# Mutations in a nanobody against arsenate reductase

The target was arsenate reductase from Paraburkholderia.

Target sequence: MITIYHNPRCSKSRAACELITTTYNSTNEATEIVEYLKHPLTVEQLKQLNAQLGCTVHEMIRDTEAEYKELQLSDLALTDTQLYEALANHPILLQRPIVVRNGRAVIGRPPENVAALFA

Starting nanobody, numbered sequentially rather than by an antibody scheme: QVQLVESGGGLVQPGGSLRLSCAASGFDEFFFLMGWYRQAPGKQRELVARFYDEDFKQYADSVKGRFTISGDNAKNTVYLQMNSLKPEDTAVYYCNAVDFIGGGVLTPEDYWGQGTQVTVSS

Backbone model:
């Protein structure tokens, strides 16, 4: 199962979708699209996704969004739980695209990073 | 109804230039991936250039350095500047748009223009 956390308005997210269909998913493995802005992830789902990514919680957060500054998410005193709560309550903050395959995840920025899941 | 309208094709001498345009209309949302394919007689349709955004583009090896793709996402338009044209570039050039809308699975939905002829001949 290949799962894509997707924002249709994001060109990198659309590029990852095209690269998977045209280049990486040669065996036609089953796919799932999650539009996380319509179906926000819970804190528990975000923790699981972070474990699959193997990155800091800060690396999952878009620092270019207005909400990042408004919620003062650069404050080093914030706990991971507080960061996950911010992501759950403000799903626009989630970095995208995120692709999951076989319990591993990557952030598709640049979109070619997705190739690592098919190596 | 979805429409892709190509323009800018024609007859040109080797070493010449052409600029192709493709405008998309009939979409509810304007966040599609756009690009150019070409098909020479007796050959399969091949990718020429793909526009994702200003910092992510793809080109066929045969056109790198000669062709430049650009886009105007606000107008759902892509352009192909074709310089240093060769007889081998003679083909029907097709605009393509793709969307990944559909029922929770990754399924591409492709849209194609009718094509514009580019002929490079002395």
């Amino acid at each position: 199962m290949i799962t894509i956390y997707h924002n249709p308005r994001c060109s990198k997210s659309r590029a990852a979708c095209e690269l998977i269909t045209t280049t990486y998913n040669s065996t036609n493995e089953a796919t799932e699209i999650v539009e996380y802005l319509k179906h926000p992830l819970t804190v528990e789902q975000l923790k699981q996704l972070n474990a699959q990514l193997g990155c800091t919680v800060h690396e999952m957060i878009r620092d270019t969004e207005a909400e990042y500054k408004e919620l003062q998410l650069s404050d080093l005193a914030l706990t991971d739980t507080q960061l996950y709560e911010a992501l759950a309550n403000h799903p626009i903050l989630l970095q995208r695209p995120i692709v999951v395959r076989n319990g591993r995840a990557v952030i598709g920025r640049p979109p070619e990073n997705v190739a690592a899941l098919f190596a | 109804q979805v429409q892709l309208v190509e323009s800018g094709g024609g007859l040109v001498q080797p070493g010449g230039s052409l600029r192709l345009s493709c405008a998309a209309s009939g979409f509810d949302e304007f966040f599609f991936l756009m690009g150019w394919y070409r098909q020479a007689p007796g050959k399969q349709r091949e990718l020429v250039a793909r526009f994702y955004d200003e910092d992510f583009k793809q080109y066929a090896d045969s056109v790198k350095g000669r062709f430049t793709i650009s886009g105007d996402n606000a107008k759902n338009t892509v352009y192909l500047q074709m310089n240093s044209l060769k007889p081998e570039d003679t083909a029907v050039y097709y605009c393509n748009a793709v969307d990944f809308i559909g029922g929770g699975v990754l399924t591409p939905e492709d849209y194609w223009g009718q094509g514009t002829q580019v002929t490079v001949s002395s």

All structures and effects on binding were predicted by computer, and none was measured.

1. The first mutant was R50K+G104I. In the starting nanobody, R50 in CDR2 formed a salt bridge with target E18, and G104 in CDR3 made a backbone-to-backbone hydrogen bond with target I33. Predicted binding was weaker, so the start remained the parent sequence. The mutant could not be placed reliably. Lysine may have reached the glutamate less well, or branched isoleucine may have strained the backbone pairing.

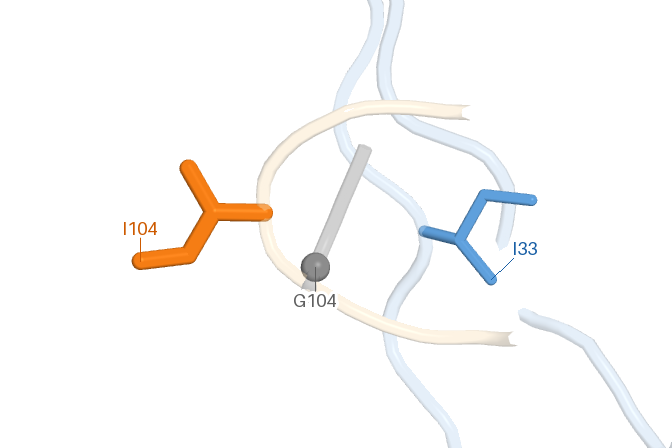
G104I beside target I33, with the old residue in gray, the new side chain in orange and the target in blue. Throughout, dashed lines are the polar contacts of just the one model drawn; the text goes by what most predictions agree on, which may be fewer bonds.

2. I101S changed a CDR3 isoleucine that had no consistent contact with the target. The modelled interaction got stronger, and the mutant became the parent sequence. S101 only grazed target E35, but its neighbour G102 gained a backbone hydrogen bond to that glutamate. A small polar side chain probably let the loop settle closer.

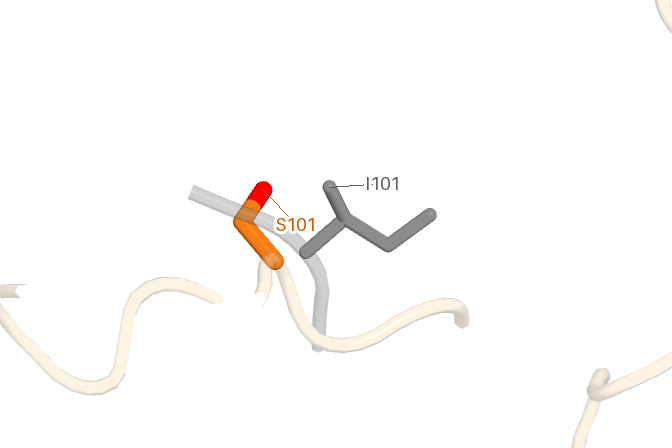
I101S, with no target residue near enough to be drawn.

3. L33Y replaced a CDR1 leucine that lay against target R14 and E18. Predicted binding became much weaker, and leucine was kept. No dependable binding geometry emerged. Those target residues sat a turn apart on a helix, and the space over them was probably too tight for an aromatic ring.

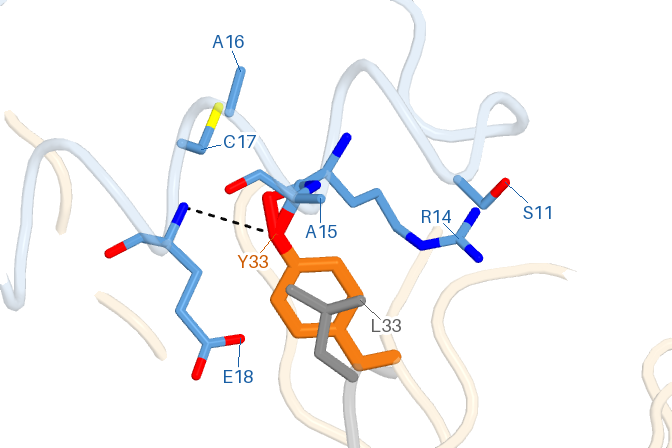
L33Y among target S11, R14, A15, C17 and E18.

4. D55W+V98D altered a CDR2 aspartate that was salt-bridged to target K12 and a CDR3 valine that brushed target E18. The modelled interaction was far weaker, and both mutations were dropped. With no trustworthy complex to inspect, either could have been responsible: tryptophan removed a charge pair, while aspartate would have put one carboxylate near another.

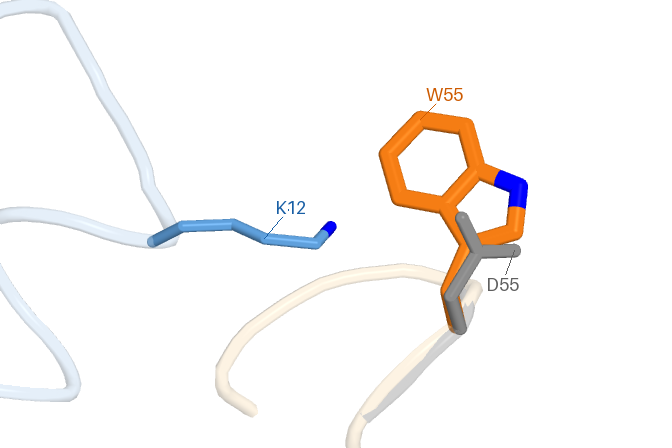
D55W near target K12, with the mutant laid onto the parent's pose.

5. D55S+L106F changed the same partner of target K12, together with L106 in CDR3. That leucine nestled among target I4, C17, I20, T21, T31 and I33, with a backbone hydrogen bond to T31. The pair greatly weakened predicted binding and was discarded. The nanobody's placement was uncertain. Phenylalanine may have overfilled this largely hydrophobic patch, but the lost charge was just as plausible a cause.

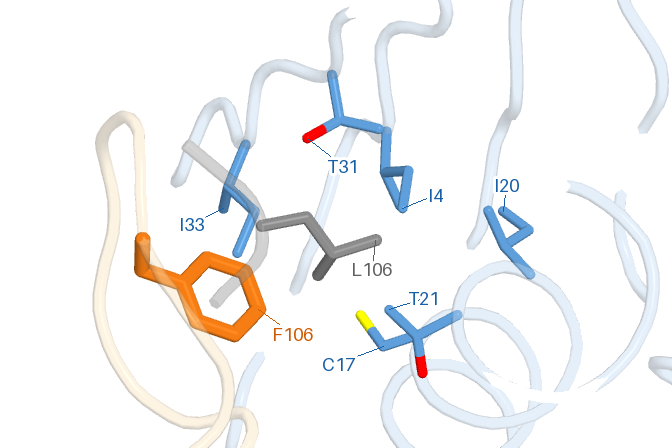
L106F superimposed on the parent's pose, among target I4, C17, I20, T21, T31 and I33.

6. D55S alone took away the carboxylate facing target K12. Predicted binding was again much weaker, and aspartate stayed. There was no convincing pose, which suggested that a small polar group could not stand in for the charge. Since this mutation was damaging by itself, the previous mutant said little about L106F.

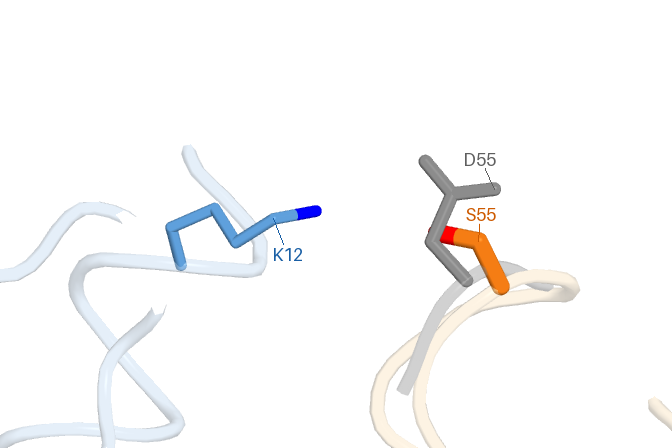
D55S next to target K12.

7. S101Y put tyrosine in place of the CDR3 serine that lightly touched target E35. The modelled interaction weakened sharply, so serine was retained. No reliable complex was found. Serine had now outperformed both isoleucine and tyrosine, consistent with this part of the loop having little room for bulk.

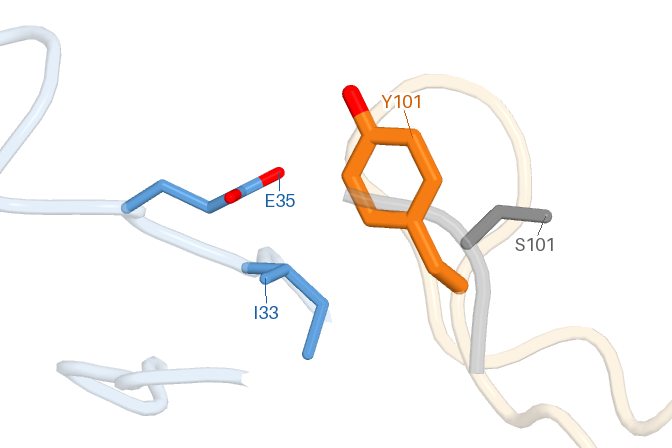
S101Y with target I33 and E35.

8. Y52W+L106R involved Y52 in CDR2, which rested on target A15 and E18 and hydrogen-bonded to the latter, and the leucine in the patch around target I20. Predicted binding was far weaker, and neither mutation went forward. The binding mode was unresolved. Burying arginine among nonpolar groups would be costly, and tryptophan lacked the tyrosine hydroxyl, but their effects could not be separated.

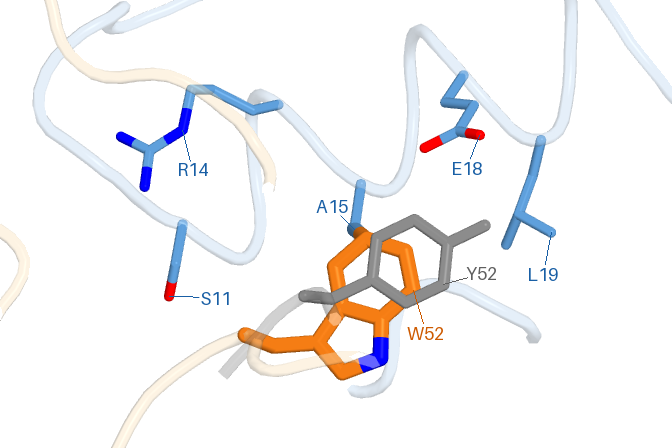
Y52W facing target S11, R14, A15, E18 and L19.

9. F31T+F56L replaced two phenylalanines. F31 in CDR1 contacted target P8 and R9 and made a backbone hydrogen bond to R14, while F56 in CDR2 covered target A15, L19, P111 and E112. Predicted binding became much stronger, making this the new parent sequence. Nanobody T31 kept only target P8, and L56 only target P111. Elsewhere in the nanobody, E29 came to rest on target R9, F32 gained a backbone hydrogen bond to target R14, and G102 lost its bond to target E35. Shedding bulk may have let CDR1 seat better, although neither mutation could be credited alone.

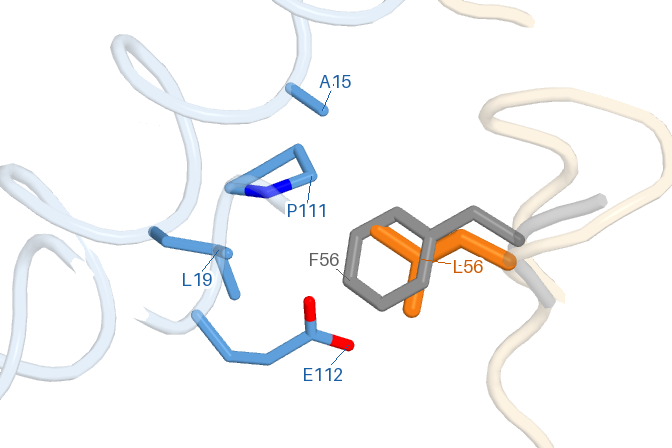
F56L with target A15, L19, P111 and E112.

10. L33F+L106I changed the CDR1 leucine, now against target R14, A15 and E18, and the CDR3 leucine, against target C17, I20, T21, T31 and I33. The result was a much weaker modelled interaction, and the parent sequence stood. The mutant had no well-defined pose. A ring at position 33 echoed L33Y and could have been enough, though isoleucine's branching near the backbone might also have fitted poorly.

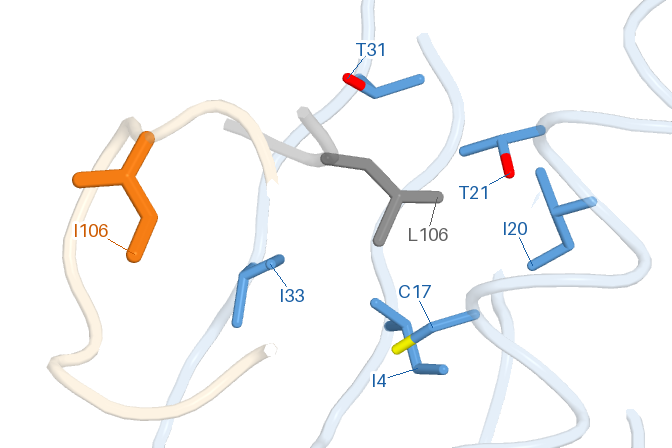
L106I overlaid on the parent's pose, with target I4, C17, I20, T21, T31 and I33.

11. F32E+G104L altered residues that engaged the target through backbone hydrogen bonds, F32 to target R14 and G104 to target I33. Predicted binding fell steeply, and both mutations were set aside. No contacts could be assigned with confidence. Both mutants that replaced G104 had lost ground, hinting that the loop needed glycine's flexibility, but each carried another mutation, and F32 may have supported the shape of CDR1.

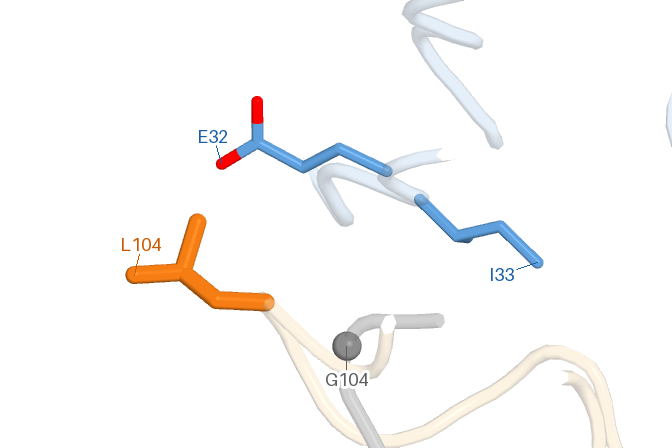
G104L alongside target E32 and I33.

12. L33V+G103S shortened the leucine over target R14, A15 and E18 and added a side chain to a CDR3 glycine with no stable target contact. The modelled interaction got stronger, and both mutations entered the parent sequence. V33 still met target R14 and E18 but no longer A15, and S103 just reached target I33. A preference for compact residues at position 33 would fit the results with tyrosine and phenylalanine, though the serine may have contributed.

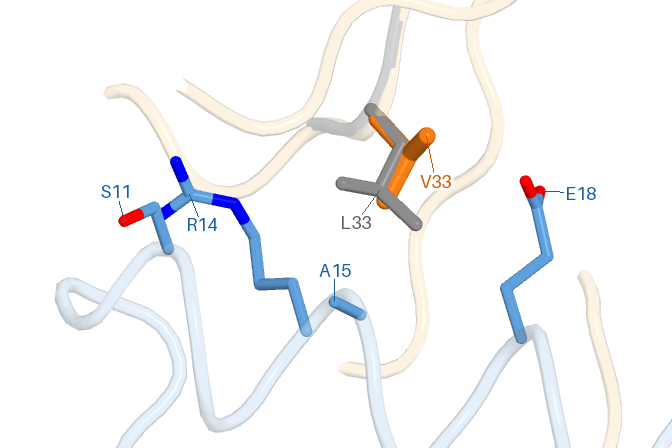
L33V against target S11, R14, A15 and E18.

13. Y52H+L56F exchanged the tyrosine on target A15 and E18 and restored phenylalanine where L56 touched target P111. Predicted binding was about the same, so the parent sequence was kept. H52 preserved the packing without the hydrogen bond, and F56 regained target A15, L19 and E112. Nanobody D55 recovered a salt bridge to target K12 that the parent lacked, and F100 added contacts with target H6 and R14, but L106 left target I4, C17 and I20. The gains and losses may have cancelled.

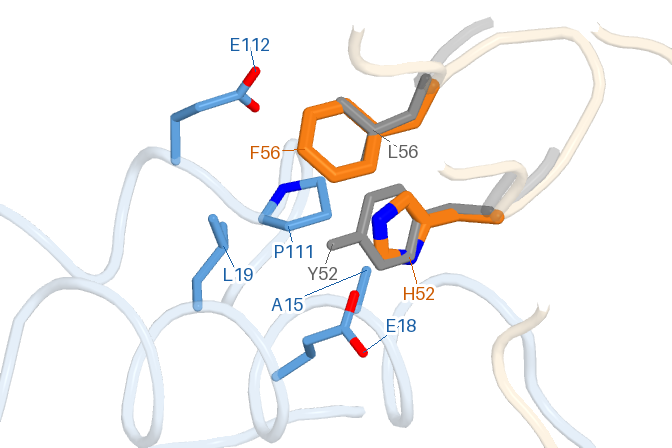
Y52H+L56F with target A15, E18, L19, P111 and E112.

14. D53T+L106D changed D53 in CDR2, which packed against and hydrogen-bonded to target S11 and paired with K12, and the leucine lying on target I4, C17, I20, T21 and T31. The mutant was predicted to bind far more weakly and was dropped. It gave no credible pose. Removing a charge beside lysine and pushing one into a hydrophobic patch were both likely penalties.

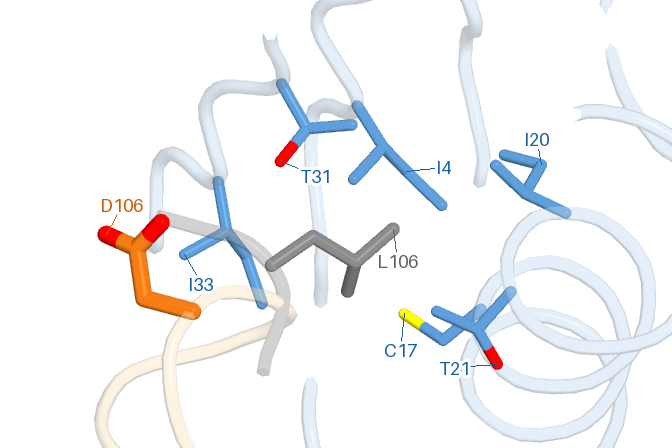
L106D placed on the parent's pose, amid target I4, C17, I20, T21, T31 and I33.

15. F30W enlarged a CDR1 ring that leaned on target R14. Predicted binding was weaker, and phenylalanine stayed. W30 only skimmed target P8 and R14. In CDR2, Y52 gained a backbone hydrogen bond to target R14, L56 moved from target P111 to K12, and D53 lost its salt bridge to that lysine. The larger ring apparently fitted less well and shifted the neighbouring loop.

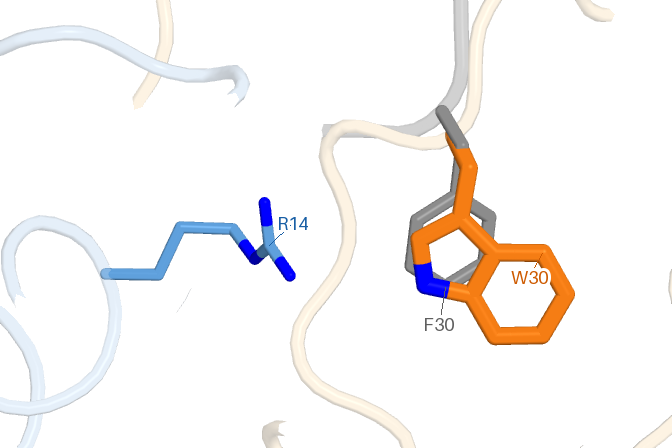
F30W beside target R14.

16. V105S replaced a CDR3 valine in glancing contact with target T31 and I33. The modelled interaction was essentially unchanged, and the mutation was not adopted. S105 made similarly faint contacts with target T31, E32 and I33, so this side chain probably contributed little.

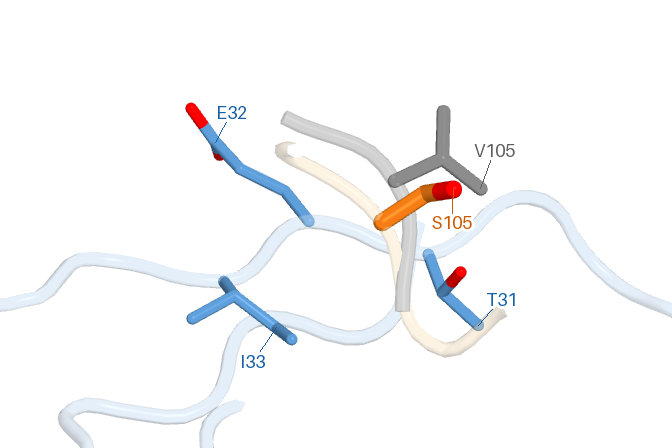
V105S near target T31, E32 and I33.

17. F30D+S101T changed the phenylalanine on target R14 and the serine that by now lay against target P8. This weakened predicted binding, and the parent sequence was retained. D30 made a backbone hydrogen bond to target R14 but no salt bridge, and T101 stayed on target P8. Nanobody L56 and F100 gained contacts with target K12 and H6, respectively, while V33 lost target E18, L106 lost target I4 and D53 lost its salt bridge. Losing the ring's packing was a likely cause, though threonine could not be excluded.

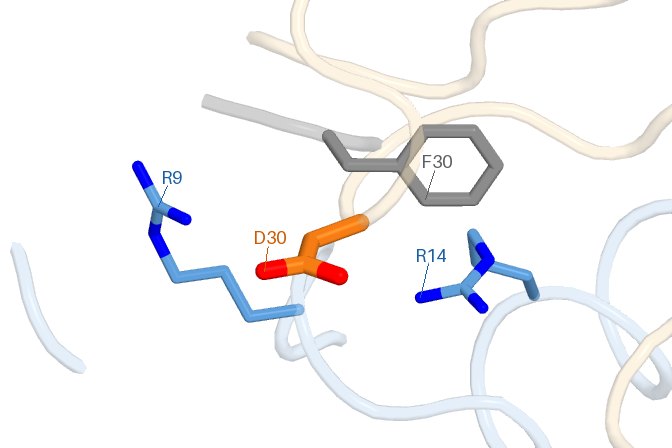
F30D with target R9 and R14.

18. Y52R put a positive charge where tyrosine had packed against target A15 and E18 and hydrogen-bonded to E18. Predicted binding hardly changed, and tyrosine was kept. R52 retained the packing, reached target L19 and formed a salt bridge with E18. Nanobody R50, L56 and F100 added contacts with target E18, E112 and H6, respectively. However, E29 lost its salt bridge to target R9, and D53 and L106 lost packing against target S11 and I4. These losses may have offset the new charge pair.

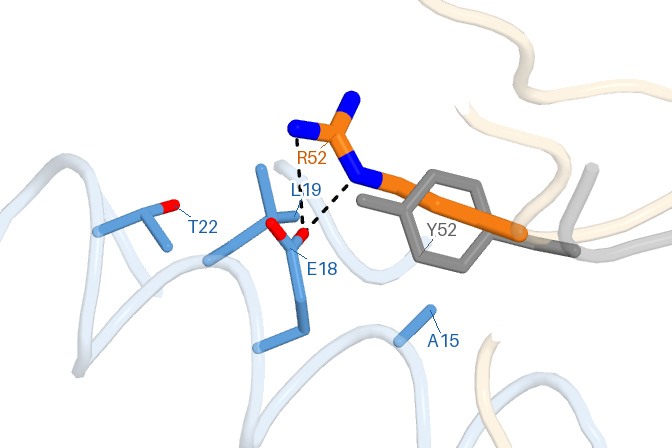
Y52R facing target A15, E18, L19 and T22.

The best design was mutant 12, carrying F31T+L33V+F56L+I101S+G103S relative to the start. Its predicted binding was much stronger than the starting nanobody's, and its interface was modelled with confidence.

Final sequence: QVQLVESGGGLVQPGGSLRLSCAASGFDEFTFVMGWYRQAPGKQRELVARFYDEDLKQYADSVKGRFTISGDNAKNTVYLQMNSLKPEDTAVYYCNAVDFSGSGVLTPEDYWGQGTQVTVSS

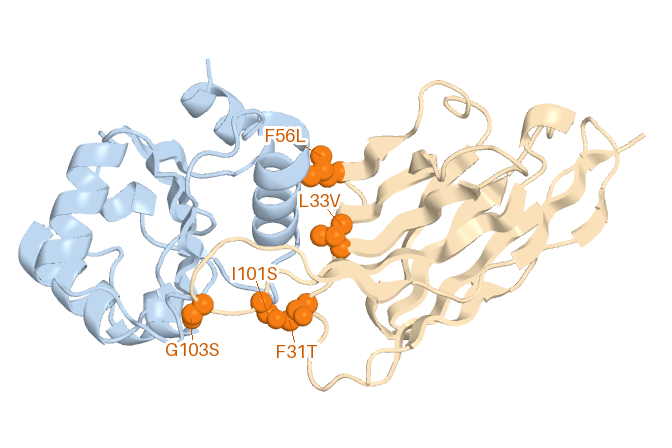
The final complex, with the target in pale blue, the nanobody in pale orange and the side chains that differ from the start as orange spheres.

The predictions favored a binder that covered the target helix from S11 to T21 with close packing and complementary charges. Nanobody R50 and Y52 held target E18, with histidine or arginine tolerated at position 52, and F100 lay on target C17, E18 and T21. Acidic residues suited the target's basic ones, with E29 on target R9 and D53 on target K12. Aspartate was also strongly preferred at position 55 when tested, although its salt bridge was absent from the final model. CDR3 contributed backbone hydrogen bonds from G102, G104 and L106 to target E35, I33 and T31, and set L106 into the hydrophobic patch around target I20.

Elsewhere, the predictions mostly favored modest size: a compact aliphatic residue at nanobody position 33, serine at 101, and threonine at 31 together with leucine at 56. Phenylalanine remained the best option tried at 30, against target R14. The clearest things to avoid were aromatic rings at 33 or 101, tryptophan at 30 and loss of the charge at 55. Keeping G104 and L106 also looked prudent, since every mutant replacing either was predicted to bind more weakly, although always in the company of a second mutation.